# Substitutions in a minibinder against the Tir chaperone CesT

The target is the Tir chaperone protein (CesT) from Pseudovibrio.

Target sequence: MQFSSAIQSSLEAFANNMKIPFSPQMDGSLSYLLSQSGELTFTPVEGGNSVVVSLGRTTTGDQNSANEALLSRAGFKPEIGTNLHTGKSKDGTLHLAVLYEAGQLSPAKLEQTVDYLIGELSSL

Starting binder sequence: MKVRKMTVTFRKPDGSEREIELLIDEDPDDPSMVMLLFLDEDDRFLPLGFRARREELEATLRRNGRLHGLEDPRIRIED

In silico complex, binder last:
Amino acid sequence: MQFSSAIQSSLEAFANNMKIPFSPQMDGSLSYLLSQSGELTFTPVEGGNSVVVSLGRTTTGDQNSANEALLSRAGFKPEIGTNLHTGKSKDGTLHLAVLYEAGQLSPAKLEQTVDYLIGELSSL
Amino acid sequence: MKVRKMTVTFRKPDGSEREIELLIDEDPDDPSMVMLLFLDEDDRFLPLGFRARREELEATLRRNGRLHGLEDPRIRIED
């Protein structure tokens, strides 16, 4: 699955601004290991017309506390103008994600979103 | 209210079923709202964890599942 041209253009510009490679995997996704923050992933959905921006990190903390924090953090966030989604894998990896359609994207929005996700995940 | 396990069964595009586990809790500040936490590890990420009105839960799961090709949610909550 490939991103639509509009989303790809925003992701290419974002990658260029951040000085990271634009190297989609075979499934069309982009994945980057952020050494202090976790794994940042951009995943094409809805036939490539939308993107899920997600950040995942393993936890060293109490699992019940993590469950409660993730449950309470989900929902609309004025800082990003849309819903924050939360998840946890059974191995304890914490996930935060945001969904965007092509009309909502720009390189600046992507930078804002990544900064937001890093901050939110680090506070868990 | 205590956190409970919720199981959602979706239909995949090939006609087989996929079972997804979530945690569900009542919003302590608004009992008309529920909060969900996704526990599934096998997708890159399914953003099904969210807050929803209790009466809109199935519709929200249907909408979010369709983003990943999952249809026809059937919900079961364990007490």

The structures and binding effects described here, however reasonable they seem, are computed predictions and have not been measured.

## Trial 1: L37F and F38G

The starting design is the first template, the best sequence so far, against which a variant is judged. It has no reliably modelled position on CesT, so its contacts are unknown. In its third strand, L37 becomes an aromatic phenylalanine and F38 becomes glycine.

Predicted affinity is lower, and the binding mode remains uncertain. Glycine may destabilize the strand, but the effects of the two substitutions cannot be separated.

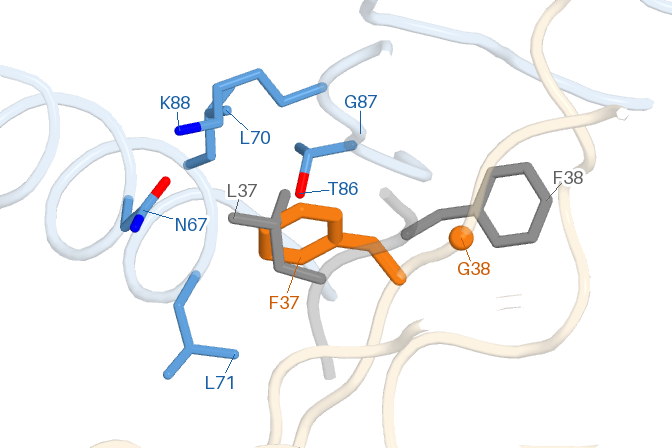
L37F and F38G, with old side chains in gray, new ones in orange, and target residues including L71, T86 and K88 in blue. Throughout, dashed lines are the polar contacts of just the one model drawn; the description keeps to bonds found in a majority of the models.

## Trial 2: L67N

L67, in the binder's first helix, is exchanged for polar asparagine. The predicted effect is negative. No contacts can be assigned, although asparagine's poor fit to helices offers a possible reason.

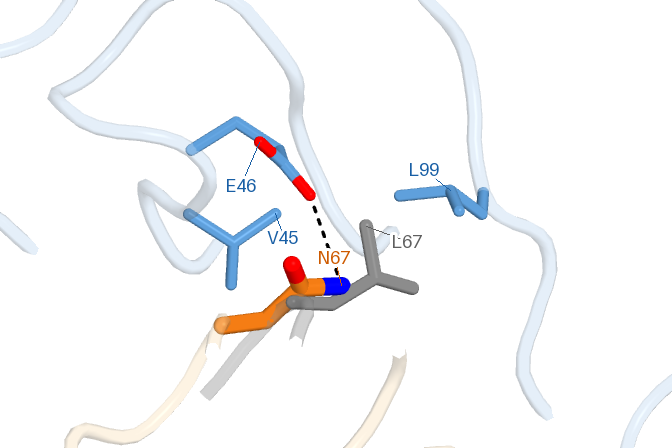
L67N with target residues V45, E46 and L99.

## Trial 3: L23T

Threonine, smaller and more polar, replaces L23 in the binder's second strand. Predicted affinity falls, again without a dependable model of the complex. Threonine generally suits strands, so the loss of hydrophobic surface is a likelier cause than backbone strain.

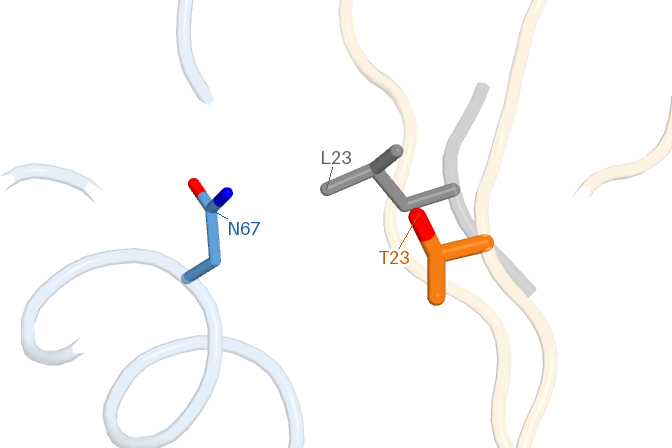
L23T with target residue N67.

## Trial 4: P47N

P47, in a binder loop, becomes asparagine. The variant is expected to be a weaker binder. Its placement is unresolved, but proline restricts backbone rotation, and removing it may leave the loop too mobile.

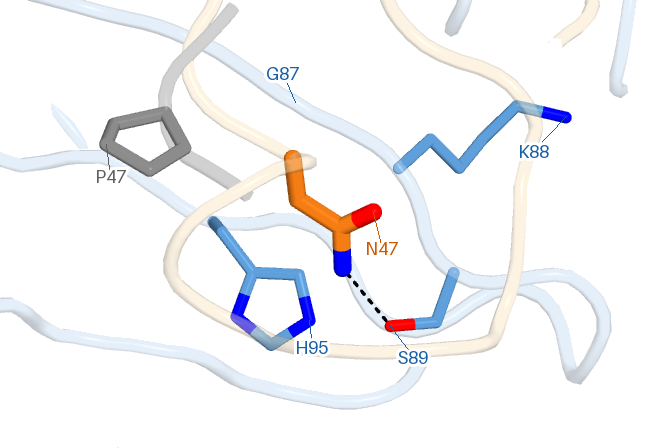
P47N with target residues G87, K88, S89 and H95, the old binder overlaid on the new pose.

## Trial 5: R51L

In the binder's fourth strand, leucine replaces R51, removing a positive charge and a hydrogen-bond donor group. The substitution is predicted to be damaging. There are no trustworthy contacts to explain why.

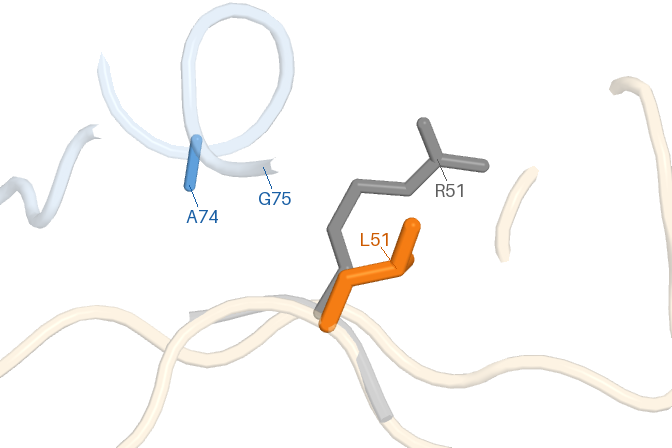
R51L with target residues A74 and G75.

## Trial 6: G49Q

The binder's loop residue G49 acquires a glutamine side chain. Predicted affinity is lower, and the interface is still undefined. Glycine can adopt backbone angles that strain other residues, and this loop may need that freedom.

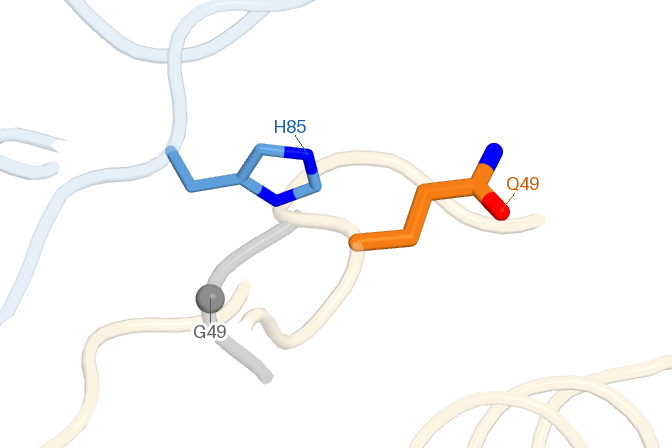
G49Q with target residue H85, the old binder overlaid on the new pose.

## Trial 7: R44F and G49P

Two binder loop positions change together: charged R44 becomes phenylalanine, and flexible G49 becomes proline. The predicted effect is negative. Proline could distort a loop that depends on glycine, but with no settled pose and two substitutions, the cause stays open.

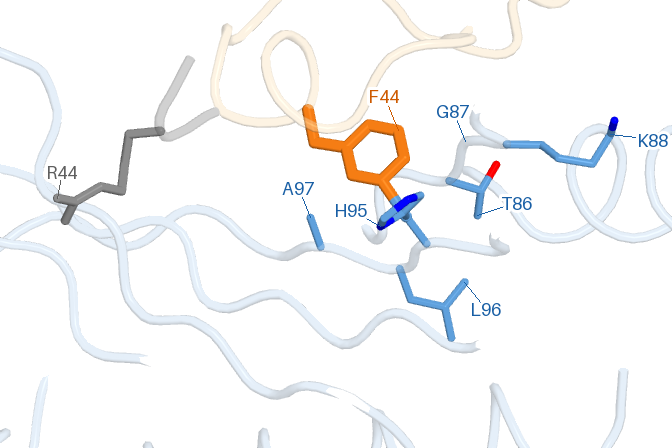
R44F with target residues including T86, K88 and H95, the old binder overlaid on the new pose.

## Trial 8: P47H and G49S

Histidine replaces the binder's P47, and serine replaces G49 in the same loop. Predicted affinity falls, with no reliable contacts to inspect. Losing both proline and glycine plausibly changes the loop's preferred shape.

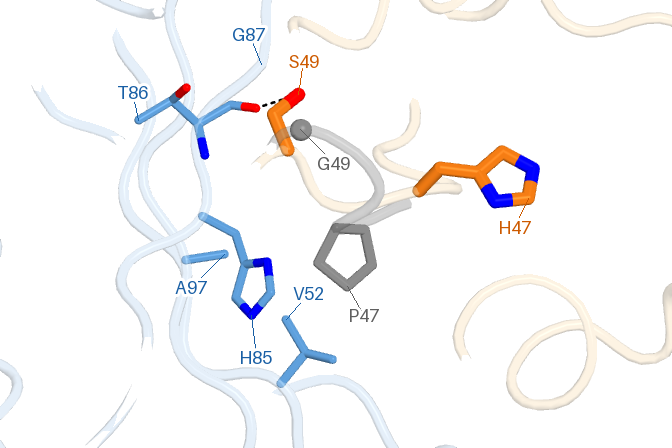
P47H and G49S with target residues including H85, T86 and A97.

## Trial 9: M35G and E41L

M35 in the binder's third strand becomes glycine, while the acidic loop residue E41 becomes leucine. The pair is predicted to be tolerated, with affinity about unchanged, and the template is kept. Neither design docks convincingly, so this says little about either position's role in a formed interface.

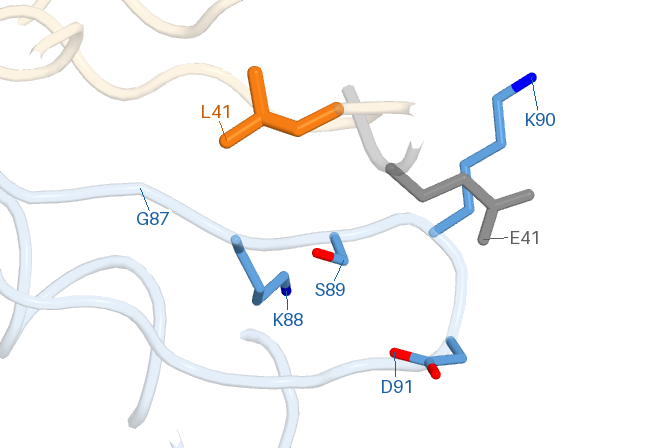
E41L with target residues G87 through D91.

## Trial 10: P47T

The binder's loop residue P47 is now replaced by threonine, which branches close to the backbone. This variant is expected to be a weaker binder, and its pose is uncertain. Branching apparently does not make up for the proline ring.

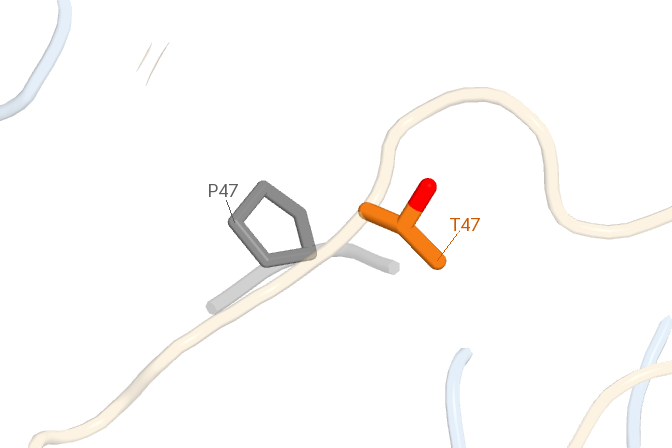
P47T, the old binder overlaid on the new pose, with no target residue near enough to draw.

## Trial 11: L39R

Arginine puts a long, charged side chain in place of L39 in the binder's third strand. Predicted affinity is lower. The position may prefer a hydrophobic residue, although the complex is too uncertain to show a reason.

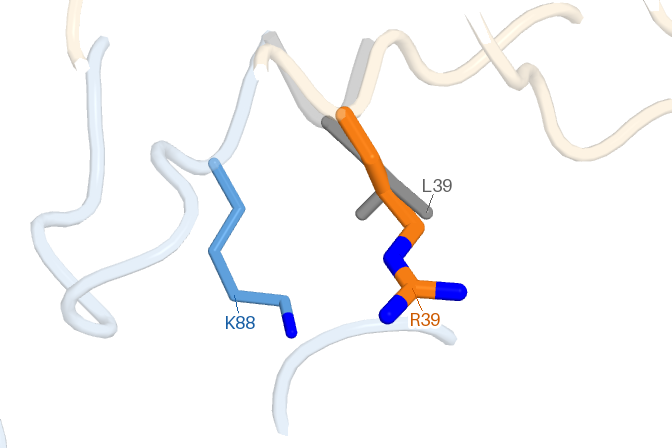
L39R with target residue K88.

## Trial 12: P47H

Histidine replaces the binder's P47, this time with G49 intact. The substitution is predicted to be damaging on its own, and no clear binding mode emerges. Asparagine, threonine and histidine all fare worse here, which suggests that the loss of proline is the common cause.

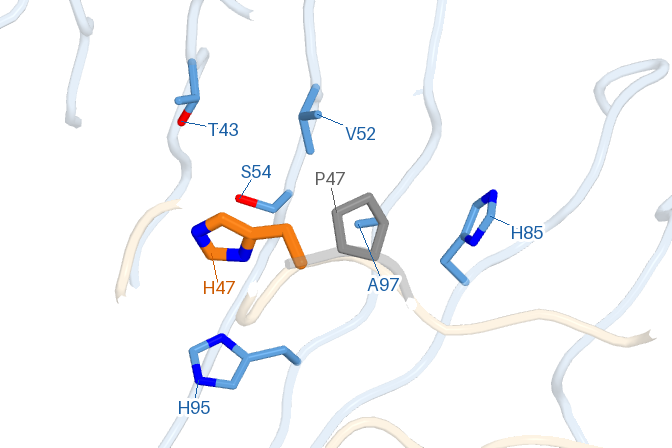
P47H with target residues including T43, H85 and H95.

## Trial 13: F38Q and L39I

In the binder's third strand, F38 becomes glutamine and L39 becomes its isomer isoleucine. Neither old residue has assignable contacts.

Predicted affinity rises sharply, and this variant becomes the template. The binder now takes a definite position in the model: Q38 forms a backbone-to-backbone hydrogen bond with target K88, and I39 rests against the same lysine.

K88 lies in a target strand, so the arrangement suggests pairing between strands. Isoleucine, being β-branched, favors an extended backbone and can pack against lysine's hydrocarbon stem. Glutamine may help by removing an awkward aromatic ring, since its hydrogen bond to K88 does not use the side chain. Neither substitution can be credited alone.

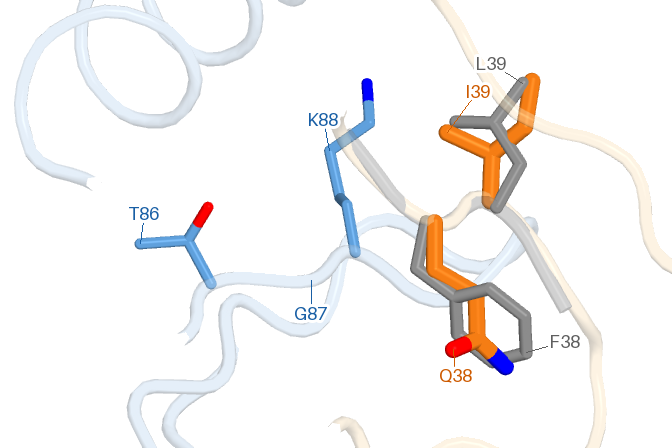
F38Q and L39I with target residues T86, G87 and K88.

## Trial 14: I39Q

The new template's I39, which lies against target K88, is changed to glutamine. Predicted affinity is much lower, so isoleucine stays.

Q39 only grazes target N67 and K88. Elsewhere, binder V3 loses its packing against target L71, and binder R51 loses hydrogen bonds to the backbone of target S72 and A74. Together with L39R, this suggests that position 39 needs a hydrophobic side chain, which may help seat distant parts of the binder too.

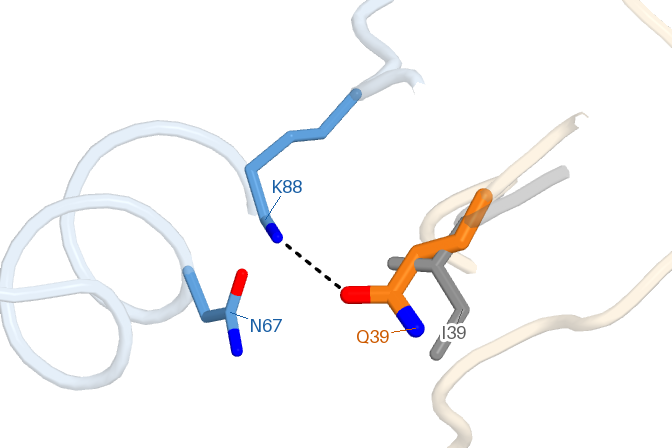
I39Q with target residues N67 and K88.

## Trial 15: D40I

D40, at the end of the binder's third strand, makes only marginal contact with target K88, S89 and K90. It is replaced by isoleucine. The predicted effect is positive, and D40I joins the template.

I40 packs against target G87, K88 and H95 and forms a main-chain hydrogen bond with K88. Nearby, binder E41 gains a salt bridge to target K90, binder R44 a hydrogen bond to target Q25, and binder F45 contact with target H85. In exchange, binder V3 leaves target L71, and the backbone hydrogen bonds from binder P47 and G49 to target H85 and T86, respectively, disappear. A hydrophobic, strand-favoring residue probably extends the pairing enough to outweigh these losses.

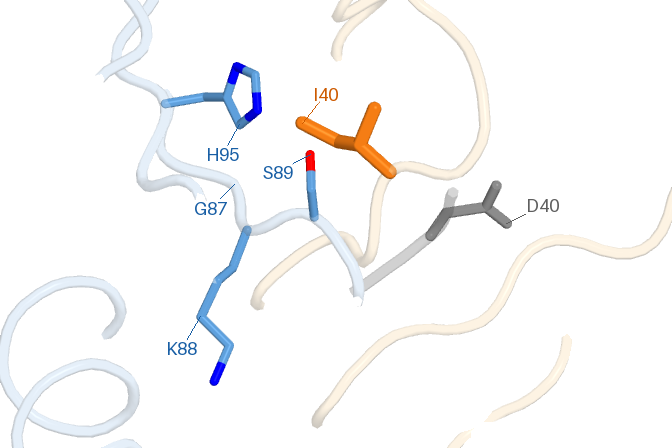
D40I with target residues G87, K88, S89 and H95.

## Trial 16: F45V

The binder's loop residue F45 spreads across target H85, T86, G87, H95, L96 and A97. Valine puts a much smaller hydrophobic group in its place. Predicted affinity is higher, and the substitution is carried forward.

Binder V45 packs only against target H95. The hydrogen bond from binder R44 to target Q25 is lost, as is the packing of binder L46 against target T43 and binder F50 against target A74. However, binder V3 returns to target L71, binder L37 meets target K88, and binder G49 regains its backbone hydrogen bond with target T86. The ring may have propped the neighboring segments away from the target, so that a residue touching less allows a better overall fit.

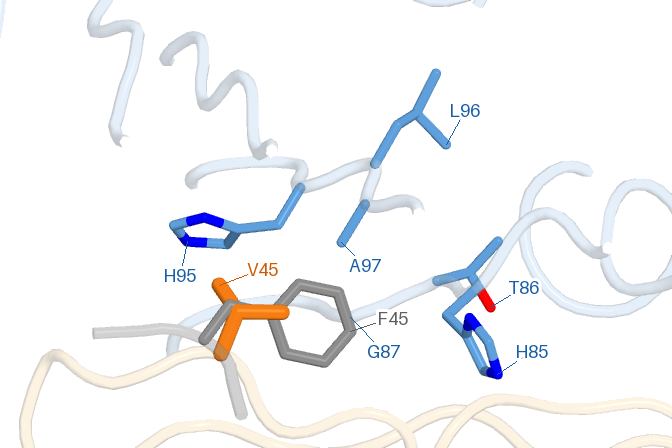
F45V with target residues H85 through G87 and H95 through A97.

## Trial 17: F50I

F50, a binder loop residue that now just brushes target A74 and H85, becomes isoleucine. Predicted affinity falls steeply, and the template keeps F50.

I50 packs against target A74, G75, N83 and H85, and binder V45 gains contact with target A97. Yet the interactions that binder V3, L37 and G49 gained in the previous trial all vanish. Closer local packing seems to come at the cost of the wider fit, including the backbone bond to target T86.

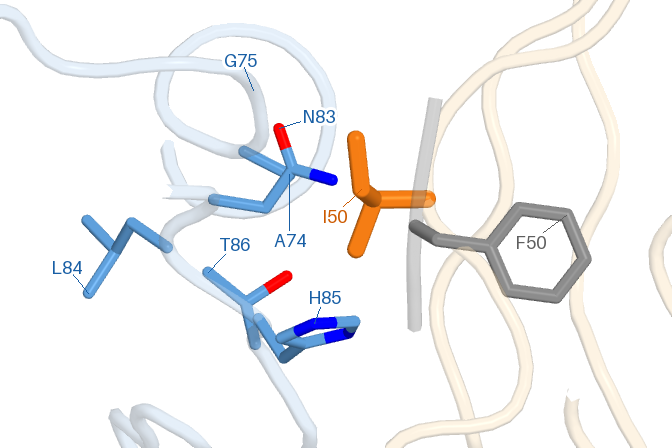
F50I with target residues A74, G75 and N83 through T86.

## Trial 18: E21R and M35I

E21, in the binder's second strand, lightly contacts target K90, while M35, in the third, packs against target L71. They become arginine and isoleucine, respectively.

The variant is expected to be a far weaker binder and is not retained. It can no longer be placed reliably on CesT. Arginine might repel target K90, or branched isoleucine might fit against target L71 less well than flexible methionine, but the trial does not distinguish these possibilities.

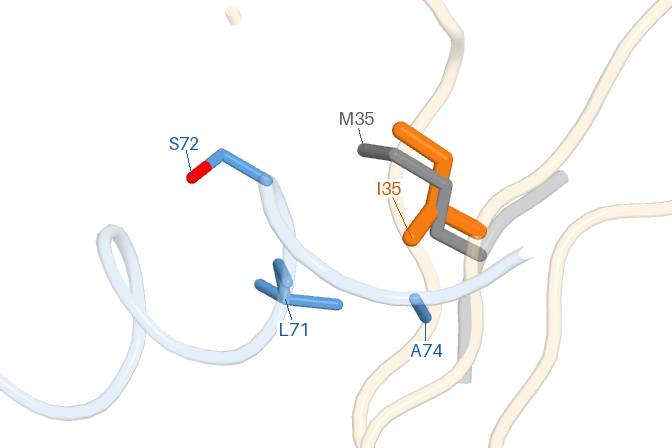
M35I with target residues L71, S72 and A74.

## The design with F38Q, L39I, D40I and F45V

The best design in the series is the template from trial 16. Its predicted affinity is far higher than that of the starting design, and its interface is modelled with confidence.

Final binder sequence: MKVRKMTVTFRKPDGSEREIELLIDEDPDDPSMVMLLQIIEDDRVLPLGFRARREELEATLRRNGRLHGLEDPRIRIED

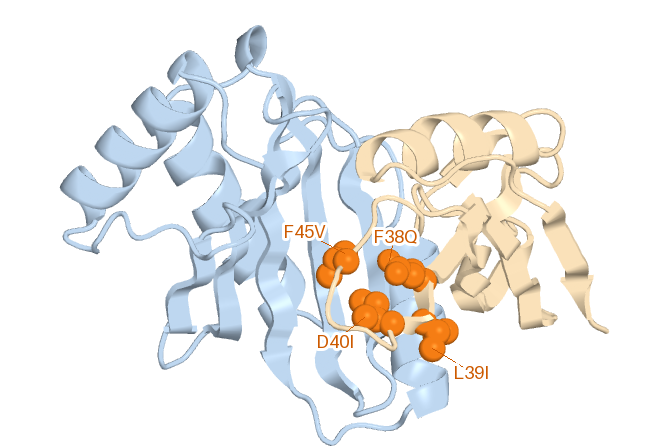
The whole final complex, with the target in pale blue, the binder in pale orange, and side chains that differ from the start as orange spheres.

## What CesT wants from a binder

The predictions favor a binder strand that hydrogen-bonds along the target backbone from T86 to K90. In the final model, binder Q38 bonds with target T86 and K88, and binder I40 with target K88 and K90. Hydrophobic side chains accompany these bonds: binder L37 reaches both this strand and the target helix at N67, L70 and L71, binder I39 now lies against target K90, and binder I40 covers target G87, K88 and H95. Isoleucine is the favored residue among those tried at 39 and 40, whereas glutamine at 38 is supported only in combination with I39.

In the adjoining binder loop, the predictions favor a small hydrophobic residue at 45 against target H95, proline at 47 against target H85, glycine at 49 bonded to target T86, and phenylalanine at 50. Binder E41 and R44 supply complementary charges to target K90 and D27, respectively. Farther out, binder V3 and M35 offer nonpolar surface to target L71, binder L23 meets target N67, and binder R51 rests on target A74 and G75. Binder L67 packs against target E46 and L99 and bonds to the E46 backbone.

The predictions argue against polar or charged residues at binder position 39, aspartate at 40, smaller polar replacements for L23 and L67, leucine at 51, and loss of the loop's proline or glycine. They also disfavor phenylalanine at 45 and isoleucine at 50, both of which touch more of the target locally but appear to disturb the fit of the interface as a whole.